Biochemist: The target is the peptide maturation system acyl carrier-related protein from Eubacteriales.

Target sequence: MNIEVINEKLLKIFESRFDMDLSESWEEVQDEHFLGSKMRMAPRDLLYLHSDIEKEFNIKISQEHIISGKFNSLNNIINIISYGLKEKESEVEGKKVS

Starting binder: PDSEFEEVVEKFLELIEKLESDEAVQLFKKLLKKVKKKDGKEAEKVASWLSIFLNARDDFGFDDEDDEDDFFEFFETILDLLD

Computed backbone of the complex, before any changes:
């Protein structure tokens, strides 16, 4: 799954869950903290976001990424999603025996 | 057992102490009781959720005057997601 699809899915999550349209402001807010003055999310919103991401991408988000404080901006969660998707792809490829 | 989970729980107890709220303590105890009935995957998920909240508070400090409301909303959301 490429970055463009990841971005599209995140745009839909933020629109449907939080009624936020990030399509025109992506570059402006991609490094902003979710709880900061530009995004203005609440702590409970991040729980819904975490759940929606695992469901939408069918991945398990690493506790290491959460504990290190990386679940706090769009750019950081894109990296988390990319890692989880690559880990999932490696599992599928490992099961293919010819 | 999970030392990461226990560390997160201890940090969260420190925040609850600052609230001085019996309701927050009881809700947290209810959460821990539910987590003990779940398998290890659910405990990891709860630890991740608690870490999200702790990191959010570390980033913005503890000066938010509505801290008690944030705790109740957060815990009720966790309990909903566990159901």
């Amino acid at each position: 799954m490429n970055i463009e699809v990841i971005n599209e899915k995140l745009l839909k999550i933020f629109e449907s869950r939080f009624d936020m349209d990030l399509s025109e402001s992506w570059e402006e807010v991609q490094d902003e903290h979710f709880l900061g003055s530009k995004m203005r999310m609440a702590p409970r919103d991040l729980l819904y976001l975490h759940s929606d991401i695992e469901k939408e991408f069918n991945i398990k988000i690493s506790q290491e990424h959460i504990i290190s404080g990386k679940f706090n901006s769009l750019n950081n969660i894109i990296n988390i999603i990319s890692y989880g998707l690559k880990e999932k792809e490696s599992e599928v490829e490992g099961k293919k025996v010819s | 057992p999970d030392s990461e989970f226990e560390e997160v729980v201890e940090k969260f107890l420190e925040l609850i102490e600052k609230l001085e709220s019996d309701e927050a303590v009881q809700l947290f105890k209810k959460l821990l009781k539910k987590v003990k009935k779940k398998d290890g995957k659910e405990a990891e998920k709860v630890a991740s959720w608690l870490s999200i909240f702790l990191n959010a508070r570390d980033d913005f400090g503890f000066d938010d005057e509505d801290d008690e409301d944030d705790f109740f909303e957060f815990f009720e959301t966790i309990l909903d997601l566990l159901d």

Every structure and outcome here reflects a computed view of the interface, not a laboratory measurement.

How does the binder mutation T77V fare?

Structural biologist: Predicted affinity is about the same, so the parent sequence stays. On helix 4, threonine and the similarly sized valine both rest against target L47 and Y48, suggesting the hydroxyl is dispensable.

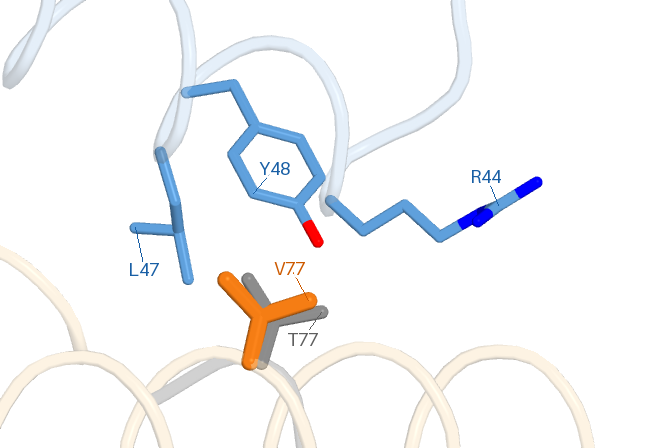
T77V, with the old side chain in gray, the new one in orange, and target R44, L47 and Y48 in blue. Only one of the repeated predictions is pictured each time, with dashes for its possible hydrogen bonds; only those that persist from model to model count as bonds in the text.

Biochemist: What about I52A, on helix 3?

Structural biologist: It is predicted to diminish binding and is dropped. Isoleucine nestles among target L46, H50, I66 and F71, whereas alanine only grazes I66, probably leaving this largely hydrophobic patch underfilled. Other contacts shift too, including a lost salt bridge between binder E44 and target K60.

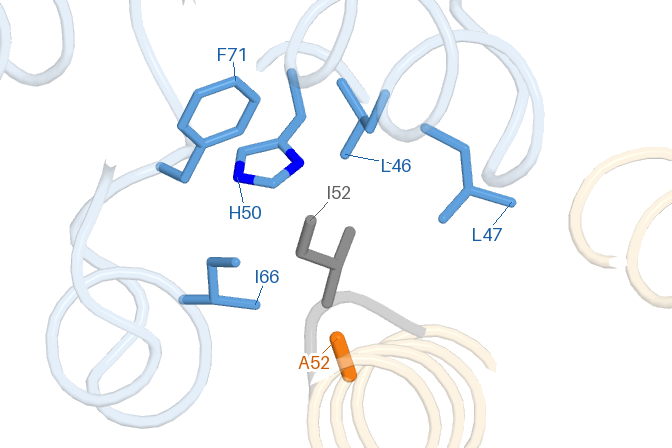
I52A beside target L46, L47, H50, I66 and F71.

Biochemist: And E44A, on the same helix?

Structural biologist: The mutant is level with the parent sequence, which stands. Glutamate pairs with target K60 and has packing and a backbone hydrogen bond with Q63, while alanine merely brushes Q63. Those interactions seem to add little net benefit.

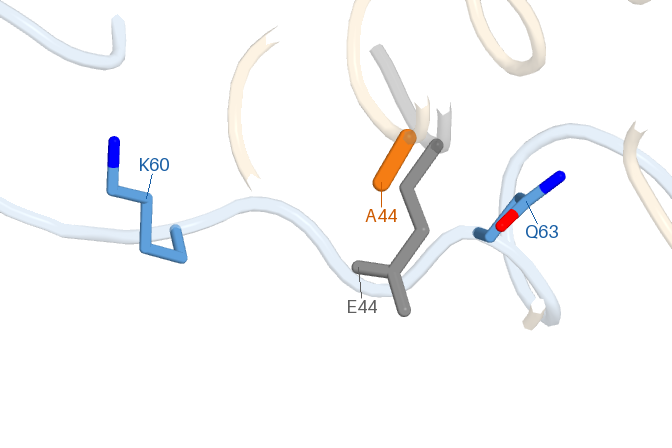
E44A with target K60 and Q63.

Biochemist: What does F53L do?

Structural biologist: It leaves predicted binding essentially unchanged and isn't kept. The helix 3 ring lies against target P43, which leucine hardly reaches, while binder F74 gains contact with target R44. The ring at 53 appears replaceable.

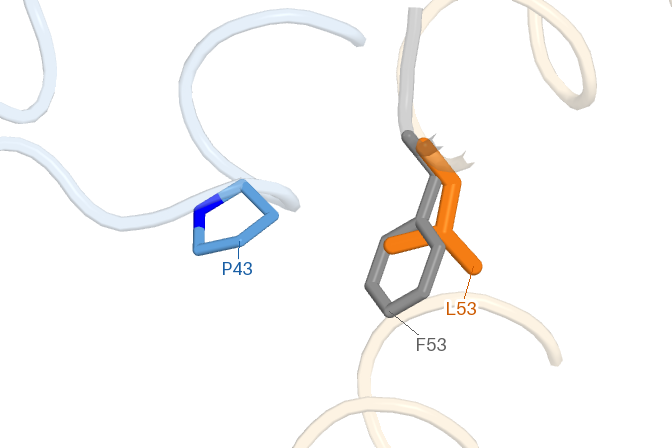
F53L next to target P43.

Biochemist: Suppose A47V, F74Y and T77I come together?

Structural biologist: They make no clear difference by the score, so none is retained. On helix 4, Y74 and I77 keep their predecessors' contacts and both reach target R44. On helix 3, V47 only skims target Q63 and I67. Binder S51 gains target I67, but binder K45 loses its salt bridge to target E54, so gains and losses may cancel.

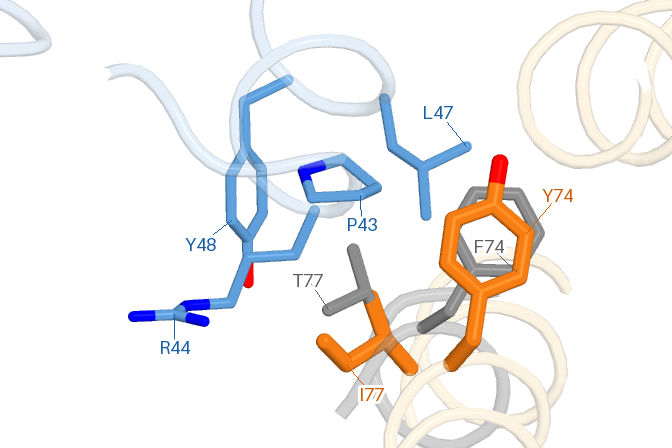
T77I and F74Y with target P43, R44, L47 and Y48.

Biochemist: How about F60V, on helix 3?

Structural biologist: Predicted affinity holds steady, and F60 stays. The ring covers target H33, L35 and G36, whereas valine keeps only L35, and binder K45 again loses its salt bridge. Broad coverage of that loop from position 60 seems unnecessary.

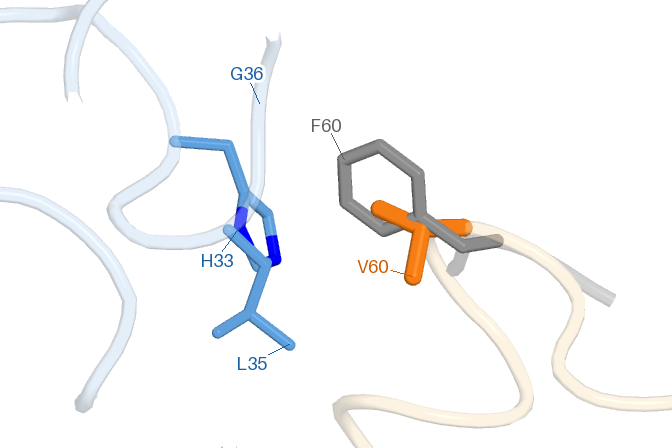
F60V beside target H33, L35 and G36.

Biochemist: What comes of E4Q, E44D and F74Y?

Structural biologist: A comparable predicted binder, so the parent sequence remains. Q4, on helix 1, is only marginally in touch with target Q63 and I67. The shorter D44 preserves the salt bridge to target K60, and Y74 again adds target R44. Binder N55 gains target G69, while binder K45 loses its ion pair.

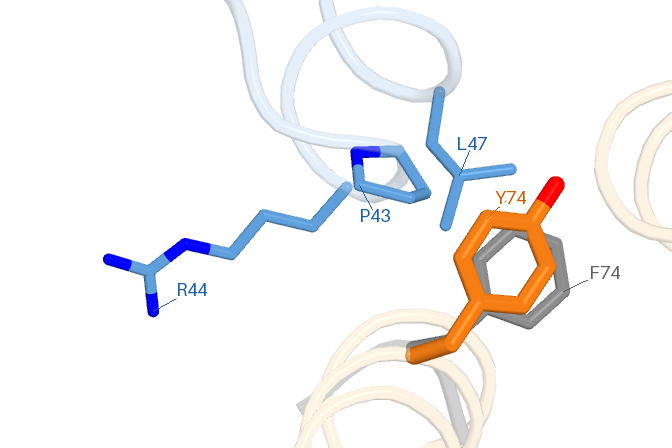
F74Y with target P43, R44 and L47.

Biochemist: And E4F with T77V and D80E?

Structural biologist: Predicted affinity is higher, and this mutant becomes the parent sequence. Where E4 scarcely met target Q63, phenylalanine lies against both Q63 and I67. On helix 4, V77 adds target R44, and E80 hydrogen-bonds to target Y48, whereas the shorter aspartate had no lasting partner. Binder A56 loosens from target L35. T77V alone was neutral, which points toward the new ring or the longer acid, but neither is isolated.

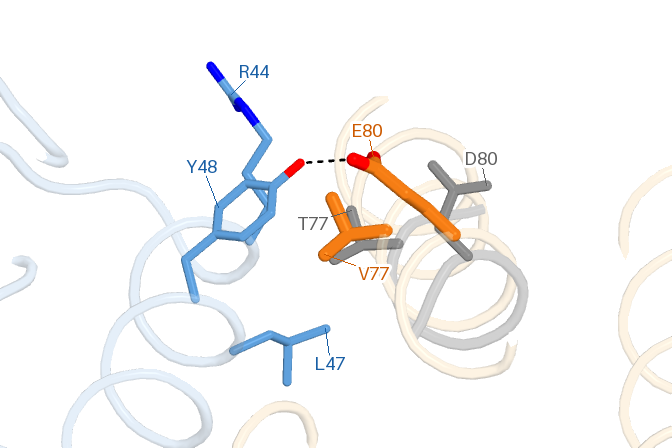
T77V and D80E with target R44, L47 and Y48.

Biochemist: What happens with L32M, on helix 2?

Structural biologist: It roughly ties by the score and is set aside. Neither side chain has a persistent contact with the target, which probably explains the indifference.

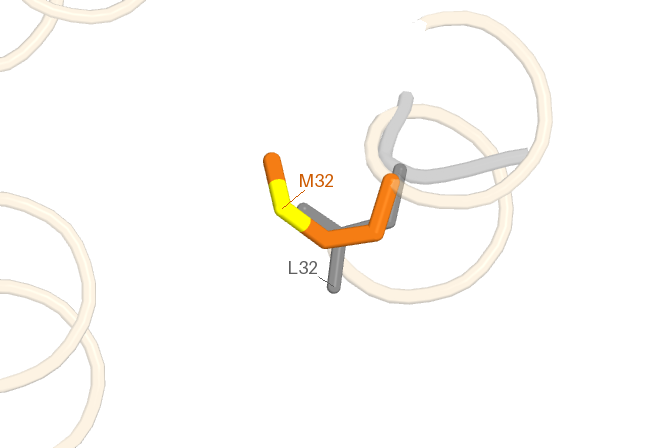
L32M, with no target residue near enough to be drawn.

Biochemist: And the charge reversal E73R, on helix 4?

Structural biologist: Predicted binding hardly moves, so E73 remains. In this parent sequence, glutamate only grazes target R44. Arginine lies alongside it, bringing two positive charges close, and binder A56 gains target P43. Added packing may offset the repulsion.

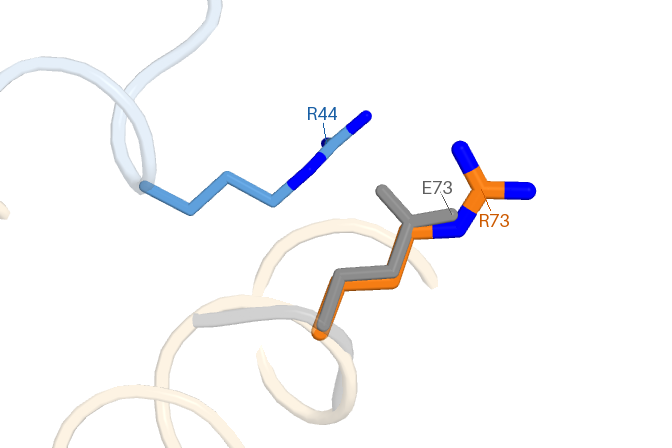
E73R next to target R44.

Biochemist: How does F60V do in the current parent sequence?

Structural biologist: Once more predicted affinity is similar, and the mutation is left out. Valine holds target L35 but gives up H33 and G36, while binder L81 picks up target S51. The smaller residue is tolerated in both backgrounds.

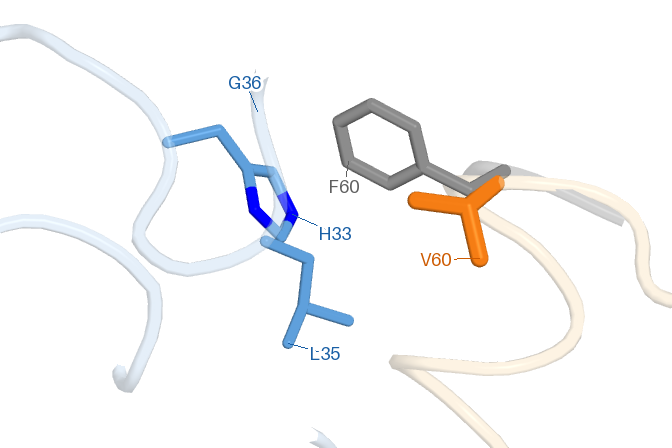
F60V with target H33, L35 and G36.

Biochemist: What about I52Q, F53A and A56G, all on helix 3?

Structural biologist: That mutant is a far poorer predicted binder and is discarded. It cannot be placed reliably on the target, so its contacts are unknown. Plausibly, polar glutamine suits the patch around target L46, I66 and F71 badly, alanine removes the ring from target P43, and glycine destabilizes the helix. Their separate shares are unclear.

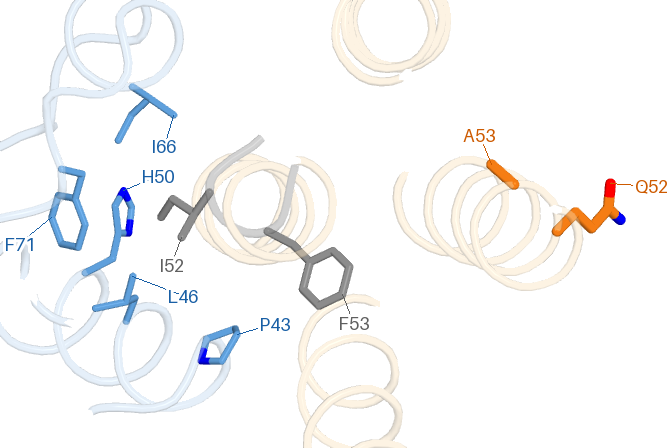
I52Q and F53A, laid onto the parent sequence's pose, with target P43, L46, H50, I66 and F71.

Biochemist: And F4S, W49I and S51M?

Structural biologist: Predicted affinity is much lower, so the parent sequence stands. The mutant's position on the target is uncertain, leaving only the old contacts as a guide. It loses the F4 ring that met target Q63 and I67, and the helix 3 tryptophan that covered target L47 and hydrogen-bonded to H50. Methionine also adds bulk where S51 skimmed target I66 and I67. Any of these could contribute.

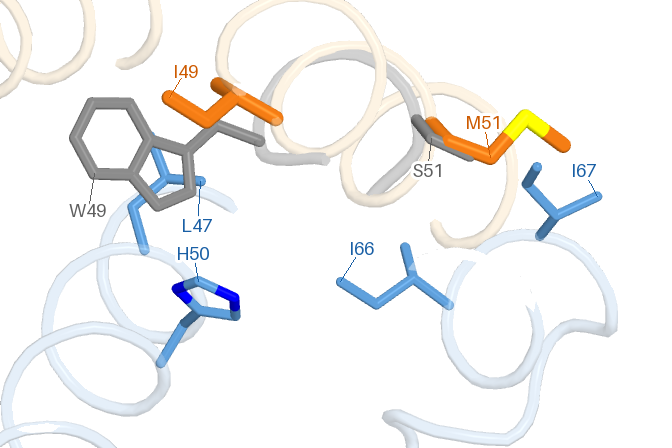
W49I and S51M with target L47, H50, I66 and I67.

Biochemist: What does D59Y do, on helix 3?

Structural biologist: It is predicted to boost binding and is carried forward. Aspartate touched and hydrogen-bonded to target H33. Tyrosine gives up that bond but spreads across target H33, L35 and G36, as binder F60 withdraws from H33 and G36. Position 59 may be the better place to lay a ring on this loop. Binder A56 and L81 also gain target P43 and S51, respectively.

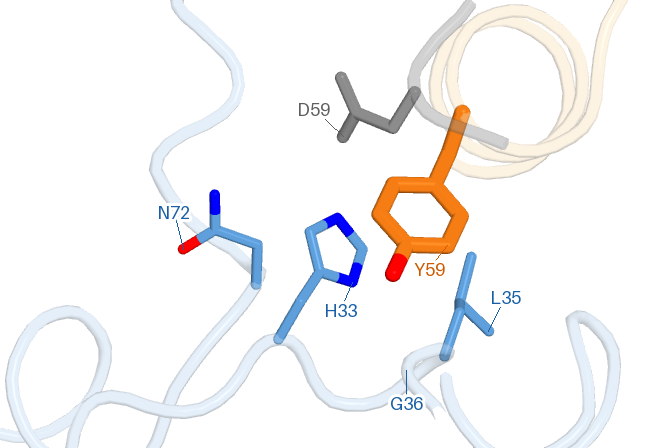
D59Y with target H33, L35, G36 and N72.

Biochemist: How about F74I, on helix 4?

Structural biologist: The mutant is superior by the score and becomes the parent sequence. Isoleucine keeps target P43 and L47 and adds R44, while binder I52 now reaches target L47. Tyrosine at 74 also reached R44 in mutants that showed no gain, so that contact alone is a weak explanation. Perhaps the compact, branched side chain lets the helices settle more snugly.

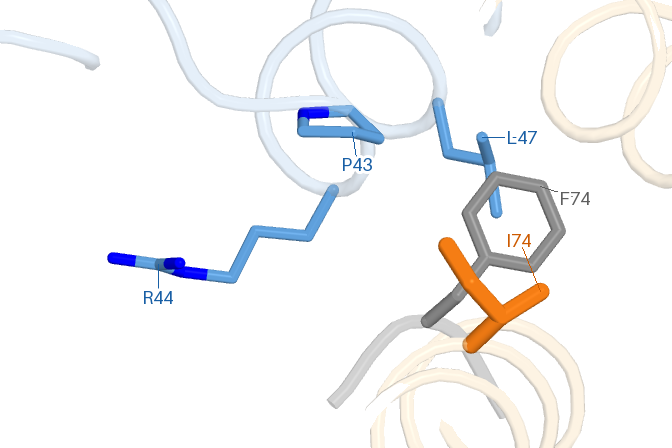
F74I beside target P43, R44 and L47.

Biochemist: And W49F?

Structural biologist: It is predicted to diminish binding sharply, so W49 stays. Phenylalanine still lies against target L47 and H50, but lacks the indole NH and loses the hydrogen bond to H50. Binder E44 also loses its hydrogen bond to target Q63, and binder S48 its contact with target I66. Tryptophan's donor, its size, or both may help seat helix 3.

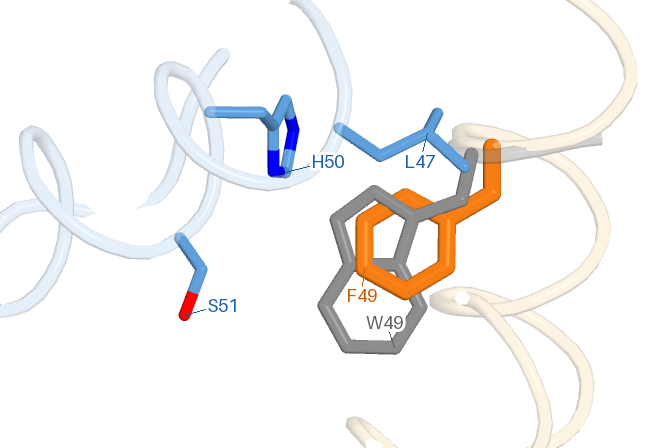
W49F with target L47, H50 and S51.

Biochemist: Which design is best overall?

Structural biologist: The one carrying E4F, D59Y, F74I, T77V and D80E. Its predicted affinity is far higher than the starting binder's, and its interface is modelled with confidence.

Final sequence: PDSFFEEVVEKFLELIEKLESDEAVQLFKKLLKKVKKKDGKEAEKVASWLSIFLNARDYFGFDDEDDEDDFFEIFEVILELLD

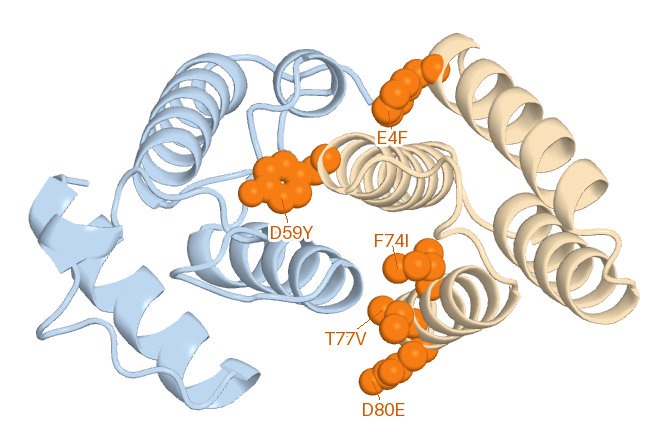
The final complex, with the target pale blue, the binder pale orange, and side chains that differ from the start as orange spheres.

Biochemist: So what does this target want from a binder?

Structural biologist: The predictions favor a hydrophobic core on binder helix 3: tryptophan at 49, covering target L47 and hydrogen-bonding to H50, and isoleucine at 52, filling the patch around target L46, I66 and F71. They also favor tyrosine at 59 over the target's H33 loop, and isoleucine over phenylalanine at 74. Binder V77, I78 and L81 complete the nonpolar surface around target L47.

At the edges, phenylalanine at 4 against target Q63 and I67, and glutamate at 80 reaching target Y48, are favored as a set with V77. Binder positions 44, 60, 73 and 77 look tolerant, 53 accepts leucine, and individual salt bridges seem to matter little. The predictions argue against shrinking I52, stripping hydrophobic side chains from 52, 53 and 56 together, or replacing W49, even with phenylalanine.